Client: How does an antibody grip a mostly helical surface where greasy side chains lie among charged ones? My target is a Thermoprotei phosphohydrolase.

Target: MNRSNIETKLITTVKSLVKIIMGNDEAHGYPHIERVEKLALWIASHYENQVDKELLLISILLHDIGRFTPKANEVNHAVVSAEIAEKILRCLGYPEDRISLVKDIIKSHSYSLNIEPKNIEAKILSDADKLDALGAIGIARVFIHSARFNRSLIDSLNHFKEKIVKLPSLMYTEVARKEAMKRLKIVLDFIKSLEEELKFIGKIDKTKWT

Starting antibody Fv: VH: QVQLQQSGPELVRPGASVKMSCKASGYTFTDFFIHWVKQRPGQALEWIGMIEPHKGEETLNQKFRGKATLNVDKSSNTAYMQLSSLTSEDSAVYYCARLERTMMYWGQGTTLTVSS VL: DIQMTQSPASLSASVGETVTITCRASENIYFYFTWYQQKQGKSPQLLVYNADKLKEGVPSRFSGSGSGTQFSLKINSLQPEDFGGYFCQHTLGDTYTFGGGTKLEVK

Predicted complex (target, then binder):
């Protein structure tokens, strides 16, 4: 990106902490954070001068920080991540009013919380996070998650059909929605192929093909 | 409030070109694509294409390649469609529209009559 | 390209009747489907998005249903203002195909 990005000491410190904490898991680790950052900056390039880039970058880096904590088994990971982000940013001396904005942005990125984003940074993060769940990368992420958590092939297929297919309709920016539709095509082709292969090997009869 | 104000009726001869406009107000113009739709009298709606207004990237229905060209002027919040090599088949009402997630806002339409 | 087949092309009904208009997609479009109403001489107006969600302000006598390849618009207890044109559209991908339309006329 050729725009003026402000890489401050704060951002560098947060990035280093997140890289250590999140690890290298391709589905939910630091590699996911890196992809979301690049996707978010691409979306942001369509809104020049409307985006607080420091606010956006900090929120991207911290949006999933709580995902691997024990509390995330009981509470939505976006809520846990917002709580952890608050503590980190307070320790680093970030202003309280801006910490509050970061928390709101992080909470609204999870569609399961049903919280409407209040600013463009929240819309961009939400859209970028959903884009990383689509396309070939999205397919890979589903199965990396399923292997880690012992989810069956059928349950993974149902996850695509019940959630992933809907993601383009949940985009806030039109540029993200257009890219999401492109990436969705890959997912739909994959679903169709997977269903055909399952038919071939053991679900040829009527009751297995609804 | 979102408004799309289209240019007035056009009467042109076969073989000519025409350029019609769609001026947007009530929102940030570069945040949303502008779609164009054709409707001949008594017939169905036909999607022509769309344009991304920040970078000016158009996507056209294959049927309209070579016929329609889409442009924007960000300084005036206006989208344009040019139709070339006009024939009587091009006589129609042309709409511009904006999509916000699932909700379209439509212009009032521009009537084009191609007559010898 | 995904084709949308809308039926009937024309429908006559009386005020107070219930009517159903249908649309079929040539392939699975999930819930990426929209209904529009168009009065003569006016711009199209959104009625139903995502197959079954009513636009705010649309009377509850309208309802959309369906998914995959089969979709319906039902109008309960027709009112005089409901006569006019109806169009379906798929919204899957980056092409936007409309159905052929239905003209709803007073009997």
């Amino acid at each position: 990106m050729n725009r003026s990005n402000i890489e401050t000491k704060l951002i560098t410190t947060v990035k280093s902490l997140v890289k250590i904490i999140m690890g290298n898991d391709e589905a939910h680790g630091y590699p996911h954070i890196e992809r979301v950052e690049k996707l978010a900056l691409w979306i942001a390039s369509h809104y020049e001068n409307q985006v607080d880039k420091e606010l956006l970058l900090i929120s991207i880096l911290l949006h999933d920080i709580g995902r691997f904590t024990p509390k995330a088994n009981e509470v939505n990971h976006a809520v846990v991540s917002a709580e952890i982000a608050e503590k980190i940013l307070r320790c680093l001396g970030y202003p309280e009013d801006r910490i509050s904005l970061v928390k709101d942005i992080i909470k609204s990125h999870s569609y399961s919380l049903n919280i409407e984003p209040k600013n463009i940074e929240a819309k961009i993060l939400s859209d970028a996070d959903k884009l990383d769940a689509l396309g070939a990368i999205g397919i890979a992420r589903v199965f990396i998650h399923s292997a880690r958590f012992n989810r069956s092939l059928i349950d993974s297929l149902n996850h695509f059909k019940e959630k992933i297919v809907k993601l383009p309709s949940l985009m806030y920016t039109e540029v993200a929605r257009k890219e999401a539709m492109k990436r969705l095509k890959i997912v739909l082709d994959f679903i169709k192929s997977l269903e055909e292969e399952l038919k071939f090997i053991g679900k040829i009869d009527k009751t297995k093909w609804t | 409030q979102v408004q799309l104000q289209q240019s007035g009726p056009e009467l042109v001869r076969p073989g000519a070109s025409v350029k019609m406009s769609c001026k947007a107000s009530g929102y940030t113009f570069t945040d949303f694509f502008i779609h164009w739709v054709k409707q001949r009298p008594g017939q169905a709606l036909e999607w022509i294409g769309m344009i991304e207004p920040h970078k000016g990237e158009e996507t056209l229905n294959q049927k309209f390649r070579g016929k329609a060209t889409l442009n924007v002027d960000k300084s005036s919040n206006t989208a344009y469609m040019q139709l070339s090599s006009l024939t009587s088949e091009d006589s129609a009402v042309y709409y511009c529209a904006r999509l916000e997630r699932t909700m379209m806002y439509w212009g009032q339409g521009t009537t084009l009559t191609v007559s010898s | 390209d995904i084709q949308m087949t809308q039926s009937p092309a024309s429908l006559s009904a009386s005020v107070g009747e219930t009517v159903t208009i249908t649309c079929r997609a040539s392939e699975n479009i999930y819930f990426y489907f929209t209904w529009y109403q168009q009065k003569q001489g006016k711009s199209p107006q959104l009625l139903v998005y995502n197959a079954d969600k009513l636009k705010e302000g649309v009377p509850s006598r309208f309802s959309g249903s369906g998914s995959g390849t089969q979709f319906s618009l039902k109008i309960n207890s027709l009112q005089p203002e409901d006569f006019g044109g109806y169009f379906c559209q798929h919204t899957l991908g980056d092409t936007y195909t409309f159905g052929g339309g239905t003209k709803l006329e007073v009997k």

Consultant: It has to cover nonpolar patches while leaving nearby charges paired or in water. All structures and outcomes here come from computation, so real binding may differ. H: and L: mark the antibody's heavy and light chains, target residues have no prefix, and numbering is sequential along each chain. Each trial is compared with the template, the best design so far.

Client: What does H:Arg101 to Leu do? This CDR-H3 arginine forms a salt bridge with Glu116 and rests against Tyr172.

Consultant: Predicted binding is much weaker, and no reliable complex emerges. A shorter, uncharged side chain probably suits this acidic spot poorly.

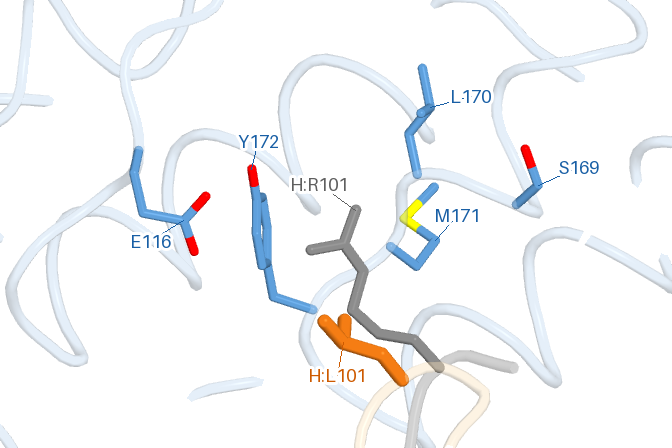
H:Arg101 to Leu near Glu116 and Tyr172, with the old side chain gray, the new one orange and target residues blue. In every panel, a dashed line is a polar contact in that particular model; a bond that most other predictions lack is treated as absent in the text.

Client: And L:Tyr32 to Lys, in CDR-L1? The tyrosine hydrogen-bonds to the Val165 backbone and lies against Met181 and Leu184.

Consultant: Computed binding goes down sharply, leaving no trustworthy pose. Lysine likely fails to replace the ring and brings charge to a nonpolar patch.

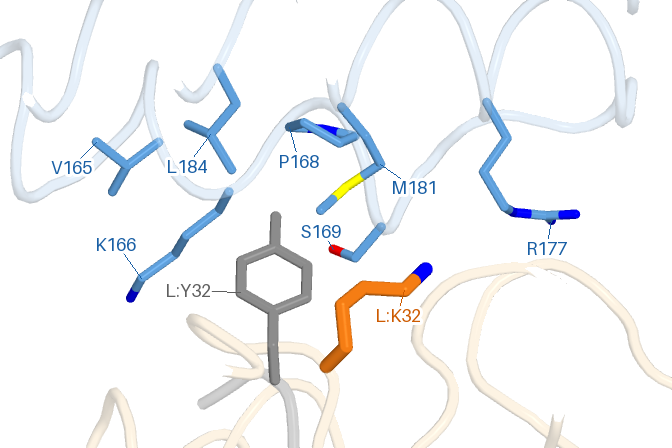
L:Tyr32 to Lys near Val165, Met181 and Leu184.

Client: What about H:Asp31 to Asn, where CDR-H1 leans on Tyr47?

Consultant: The predicted effect is positive, so this becomes the template. Asparagine keeps the Tyr47 contact and hydrogen-bonds to Gln50, while H:Lys55 now touches Ser45 and H:Thr59 touches Lys178. The neutral amide, able to donate and accept hydrogen bonds, may partner glutamine better.

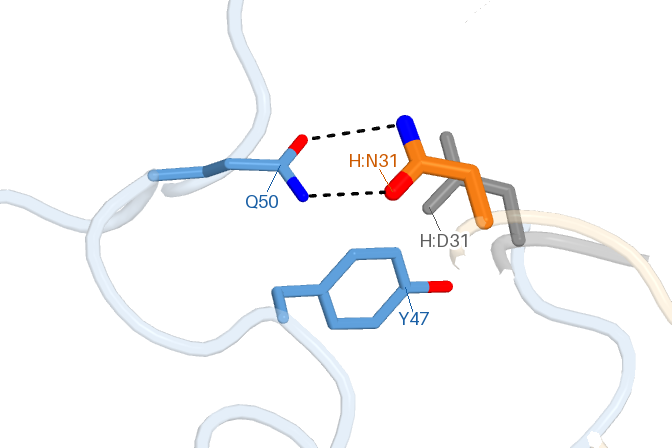
H:Asp31 to Asn beside Tyr47 and Gln50.

Client: Nearby, H:Phe33 contacts Glu174, Val175 and Lys178, and has a backbone hydrogen bond to Glu174. How does H:Phe33 to Ser fare?

Consultant: Predicted binding is weaker. Serine keeps that bond and adds another to Glu174, but the packing disappears. So do the hydrogen bonds from H:His35 to Glu174 and H:Lys55 to Ser45, and H:Glu52's contact with His46. The ring may help seat its neighbors.

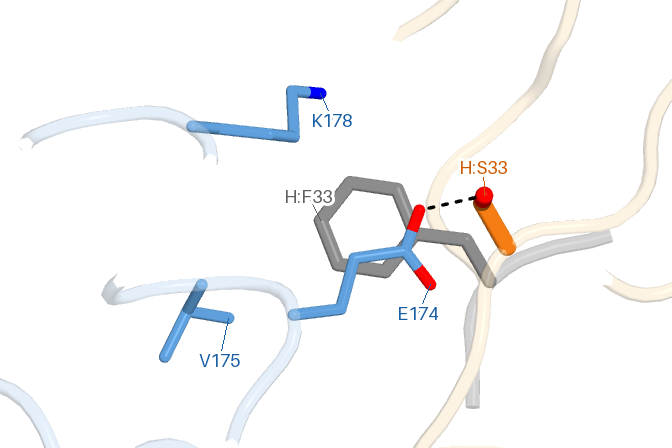
H:Phe33 to Ser near Glu174, Val175 and Lys178.

Client: And H:Phe33 to Thr, against those same residues?

Consultant: Computed binding goes down. Threonine touches and hydrogen-bonds to Glu174 but misses Val175 and Lys178. The H:His35 and H:Glu52 contacts vanish again, as does H:Met50's with Lys178. A hydroxyl seems a poor trade for the ring's broad surface.

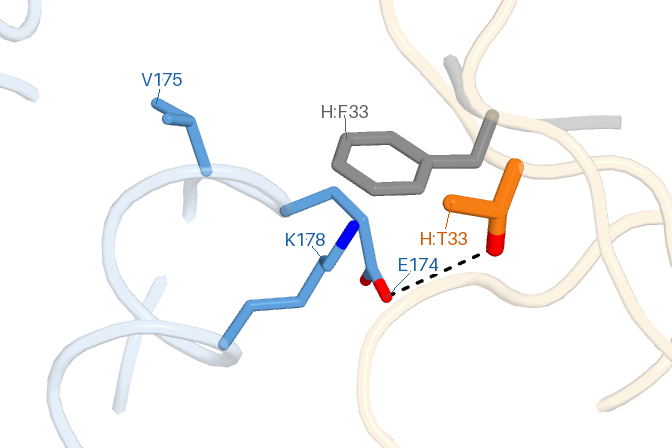
H:Phe33 to Thr near Glu174, Val175 and Lys178.

Client: In this template, L:Tyr32 touches Ser169 as well as Val165, Met181 and Leu184. What happens with L:Tyr32 to Val?

Consultant: The predicted effect is strongly negative, with no dependable placement of the antibody. Valine is nonpolar, but presumably too short to fill the space, and its side chain cannot hydrogen-bond.

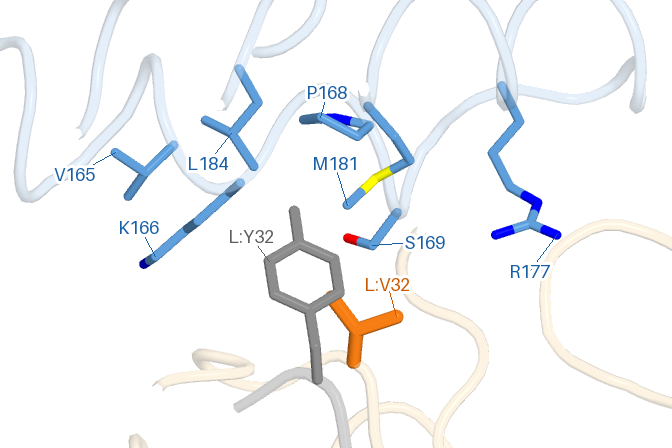
L:Tyr32 to Val near Val165, Ser169, Met181 and Leu184.

Client: What of L:Thr91 to Glu, in CDR-L3? The threonine has a backbone hydrogen bond to Arg177.

Consultant: Predicted binding is about the same, and the template stays. A salt bridge with Arg177 replaces the hydrogen bond. The cost of drawing charges out of water may cancel the gain.

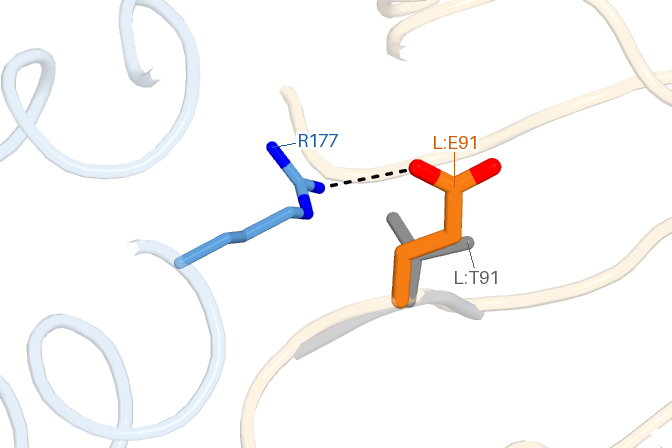
L:Thr91 to Glu beside Arg177.

Client: L:Tyr30 lies against Val165 and Leu188. How does L:Tyr30 to Trp compare?

Consultant: Predicted binding is stronger, and the swap joins H:Asn31 in the template. Tryptophan keeps both contacts and reaches Lys161. Its larger ring probably covers more nonpolar surface, including the lysine's hydrocarbon stem.

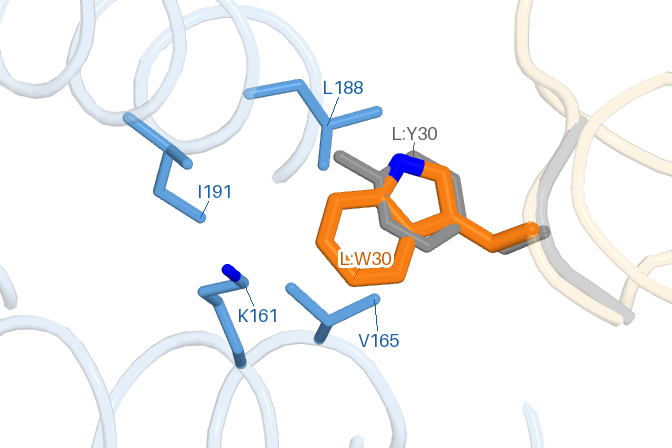
L:Tyr30 to Trp near Lys161, Val165, Leu188 and Ile191.

Client: Suppose the swap is H:Phe33 to Lys, replacing the ring against Glu174, Val175 and Lys178?

Consultant: Computed binding goes down steeply, and the complex is too uncertain to read. Any attraction to Glu174 may be outweighed by lost packing and repulsion from Lys178.

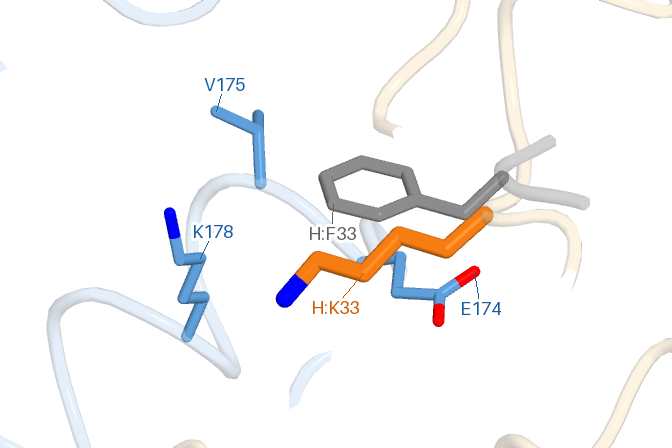
H:Phe33 to Lys, laid onto the earlier design's pose, near Glu174, Val175 and Lys178.

Client: And L:Tyr32 to Asn, where tyrosine bonds to the Val165 backbone and meets Ser169, Met181 and Leu184?

Consultant: Here predicted binding is far weaker, without a credible pose. An amide can hydrogen-bond, but this one likely lacks tyrosine's reach and nonpolar face.

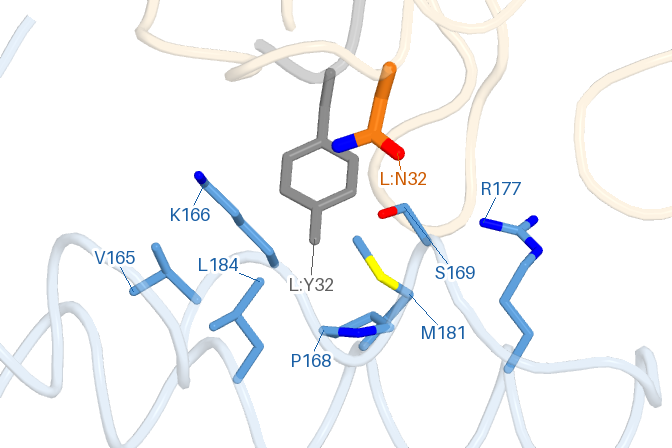
L:Tyr32 to Asn near Val165, Ser169, Met181 and Leu184.

Client: What does H:Arg101 to Lys do, given arginine's contacts with Glu116 and Tyr172?

Consultant: The predicted effect is roughly neutral, so arginine stays. Lysine rests on Tyr172 without the salt bridge, and H:His54 gains a hydrogen bond to Glu48. Taken with leucine, this suggests that a long, positive side chain matters more than that particular bridge.

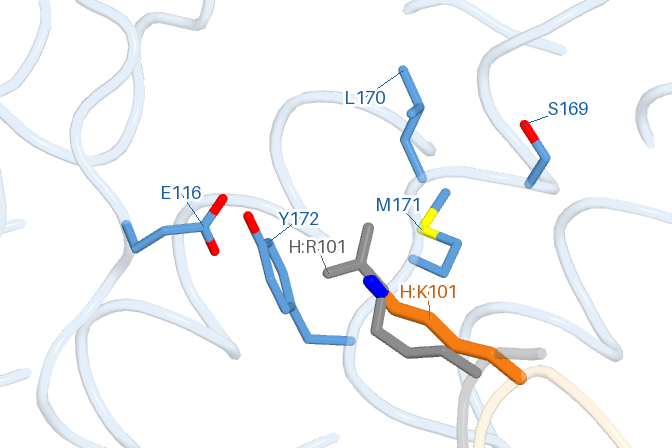
H:Arg101 to Lys near Glu116 and Tyr172.

Client: In CDR-H2, H:His54 hydrogen-bonds to the Ser45 backbone and touches His46 and Glu48. What about H:His54 to Asn?

Consultant: Computed binding hardly moves, and the template is unchanged. Asparagine touches His46 and bonds to its backbone instead, losing Glu48, while H:Thr30 gains a hydrogen bond to Gln50. These exchanges seem to balance.

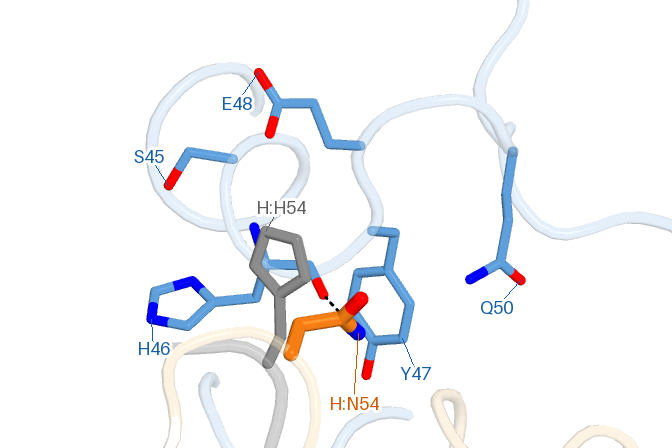
H:His54 to Asn near Ser45, His46 and Glu48.

Client: How about L:Tyr32 to Thr, again facing Val165, Ser169, Met181 and Leu184?

Consultant: The predicted effect is heavily negative, and no convincing complex forms. Threonine has a hydroxyl, but probably holds it too close to its own backbone and cannot match the ring's packing.

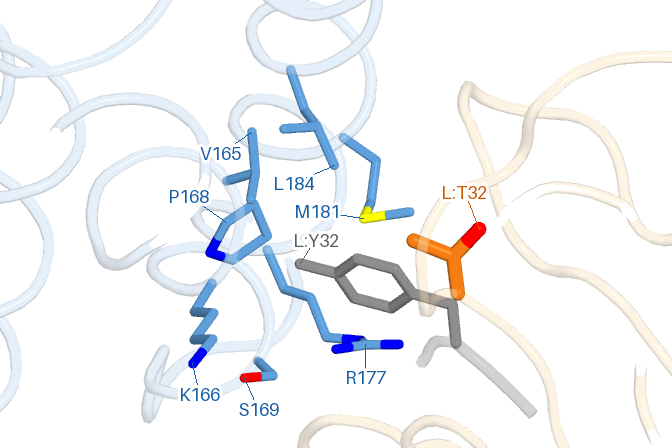
L:Tyr32 to Thr near Val165, Ser169, Met181 and Leu184.

Client: H:Thr28 only grazes Gln50. What does H:Thr28 to Asp do?

Consultant: Predicted binding is weaker, so threonine stays. Aspartate also just brushes Gln50, and the contacts do not explain the drop.

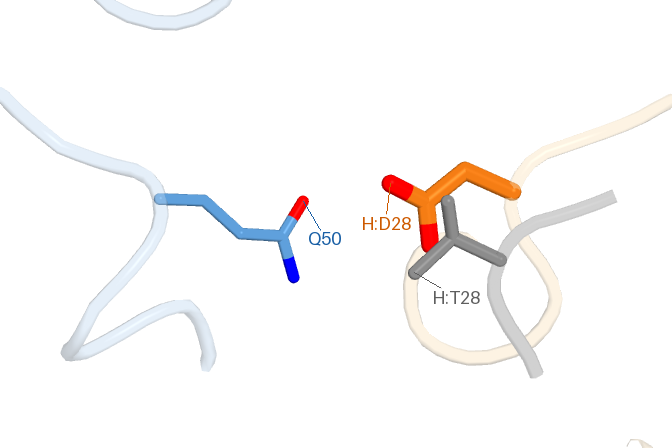
H:Thr28 to Asp beside Gln50.

Client: Which design comes out best overall?

Consultant: The one combining H:Asp31 to Asn with L:Tyr30 to Trp. Its predicted binding is much stronger than the starting design's, and its interface is modelled with confidence.

Final design: VH: QVQLQQSGPELVRPGASVKMSCKASGYTFTNFFIHWVKQRPGQALEWIGMIEPHKGEETLNQKFRGKATLNVDKSSNTAYMQLSSLTSEDSAVYYCARLERTMMYWGQGTTLTVSS VL: DIQMTQSPASLSASVGETVTITCRASENIWFYFTWYQQKQGKSPQLLVYNADKLKEGVPSRFSGSGSGTQFSLKINSLQPEDFGGYFCQHTLGDTYTFGGGTKLEVK

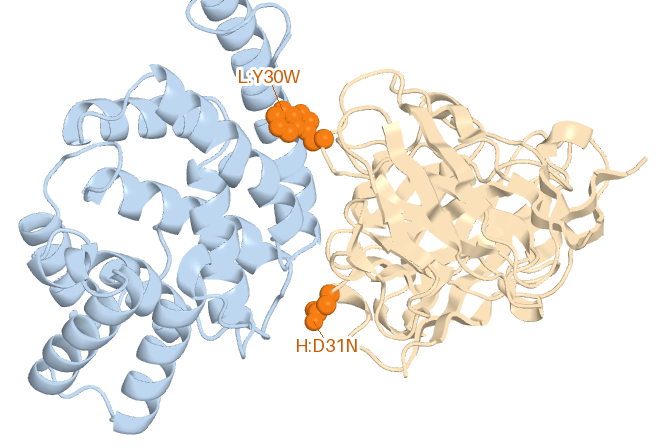
The whole final complex, with the target pale blue, the antibody pale orange and side chains that differ from the start as orange spheres.

Client: So what does this target want from a binder?

Consultant: The predictions favor aromatic rings on its helices: L:Trp30 over Lys161, Val165 and Leu188, L:Tyr32 against Met181 and Leu184 with a hydrogen bond to the Val165 backbone, and H:Phe33 across Glu174, Val175 and Lys178. They also favor arginine or lysine at H:101, by Tyr172 and Glu116, and a neutral amide at H:31, by Tyr47 and Gln50. H:54 tolerates asparagine and L:91 glutamate, with no clear gain.

They argue against small side chains or lysine at L:32 and H:33, leucine at H:101 and aspartate at H:28. Above all, avoid trading a well-packed ring for the prospect of a hydrogen bond or salt bridge.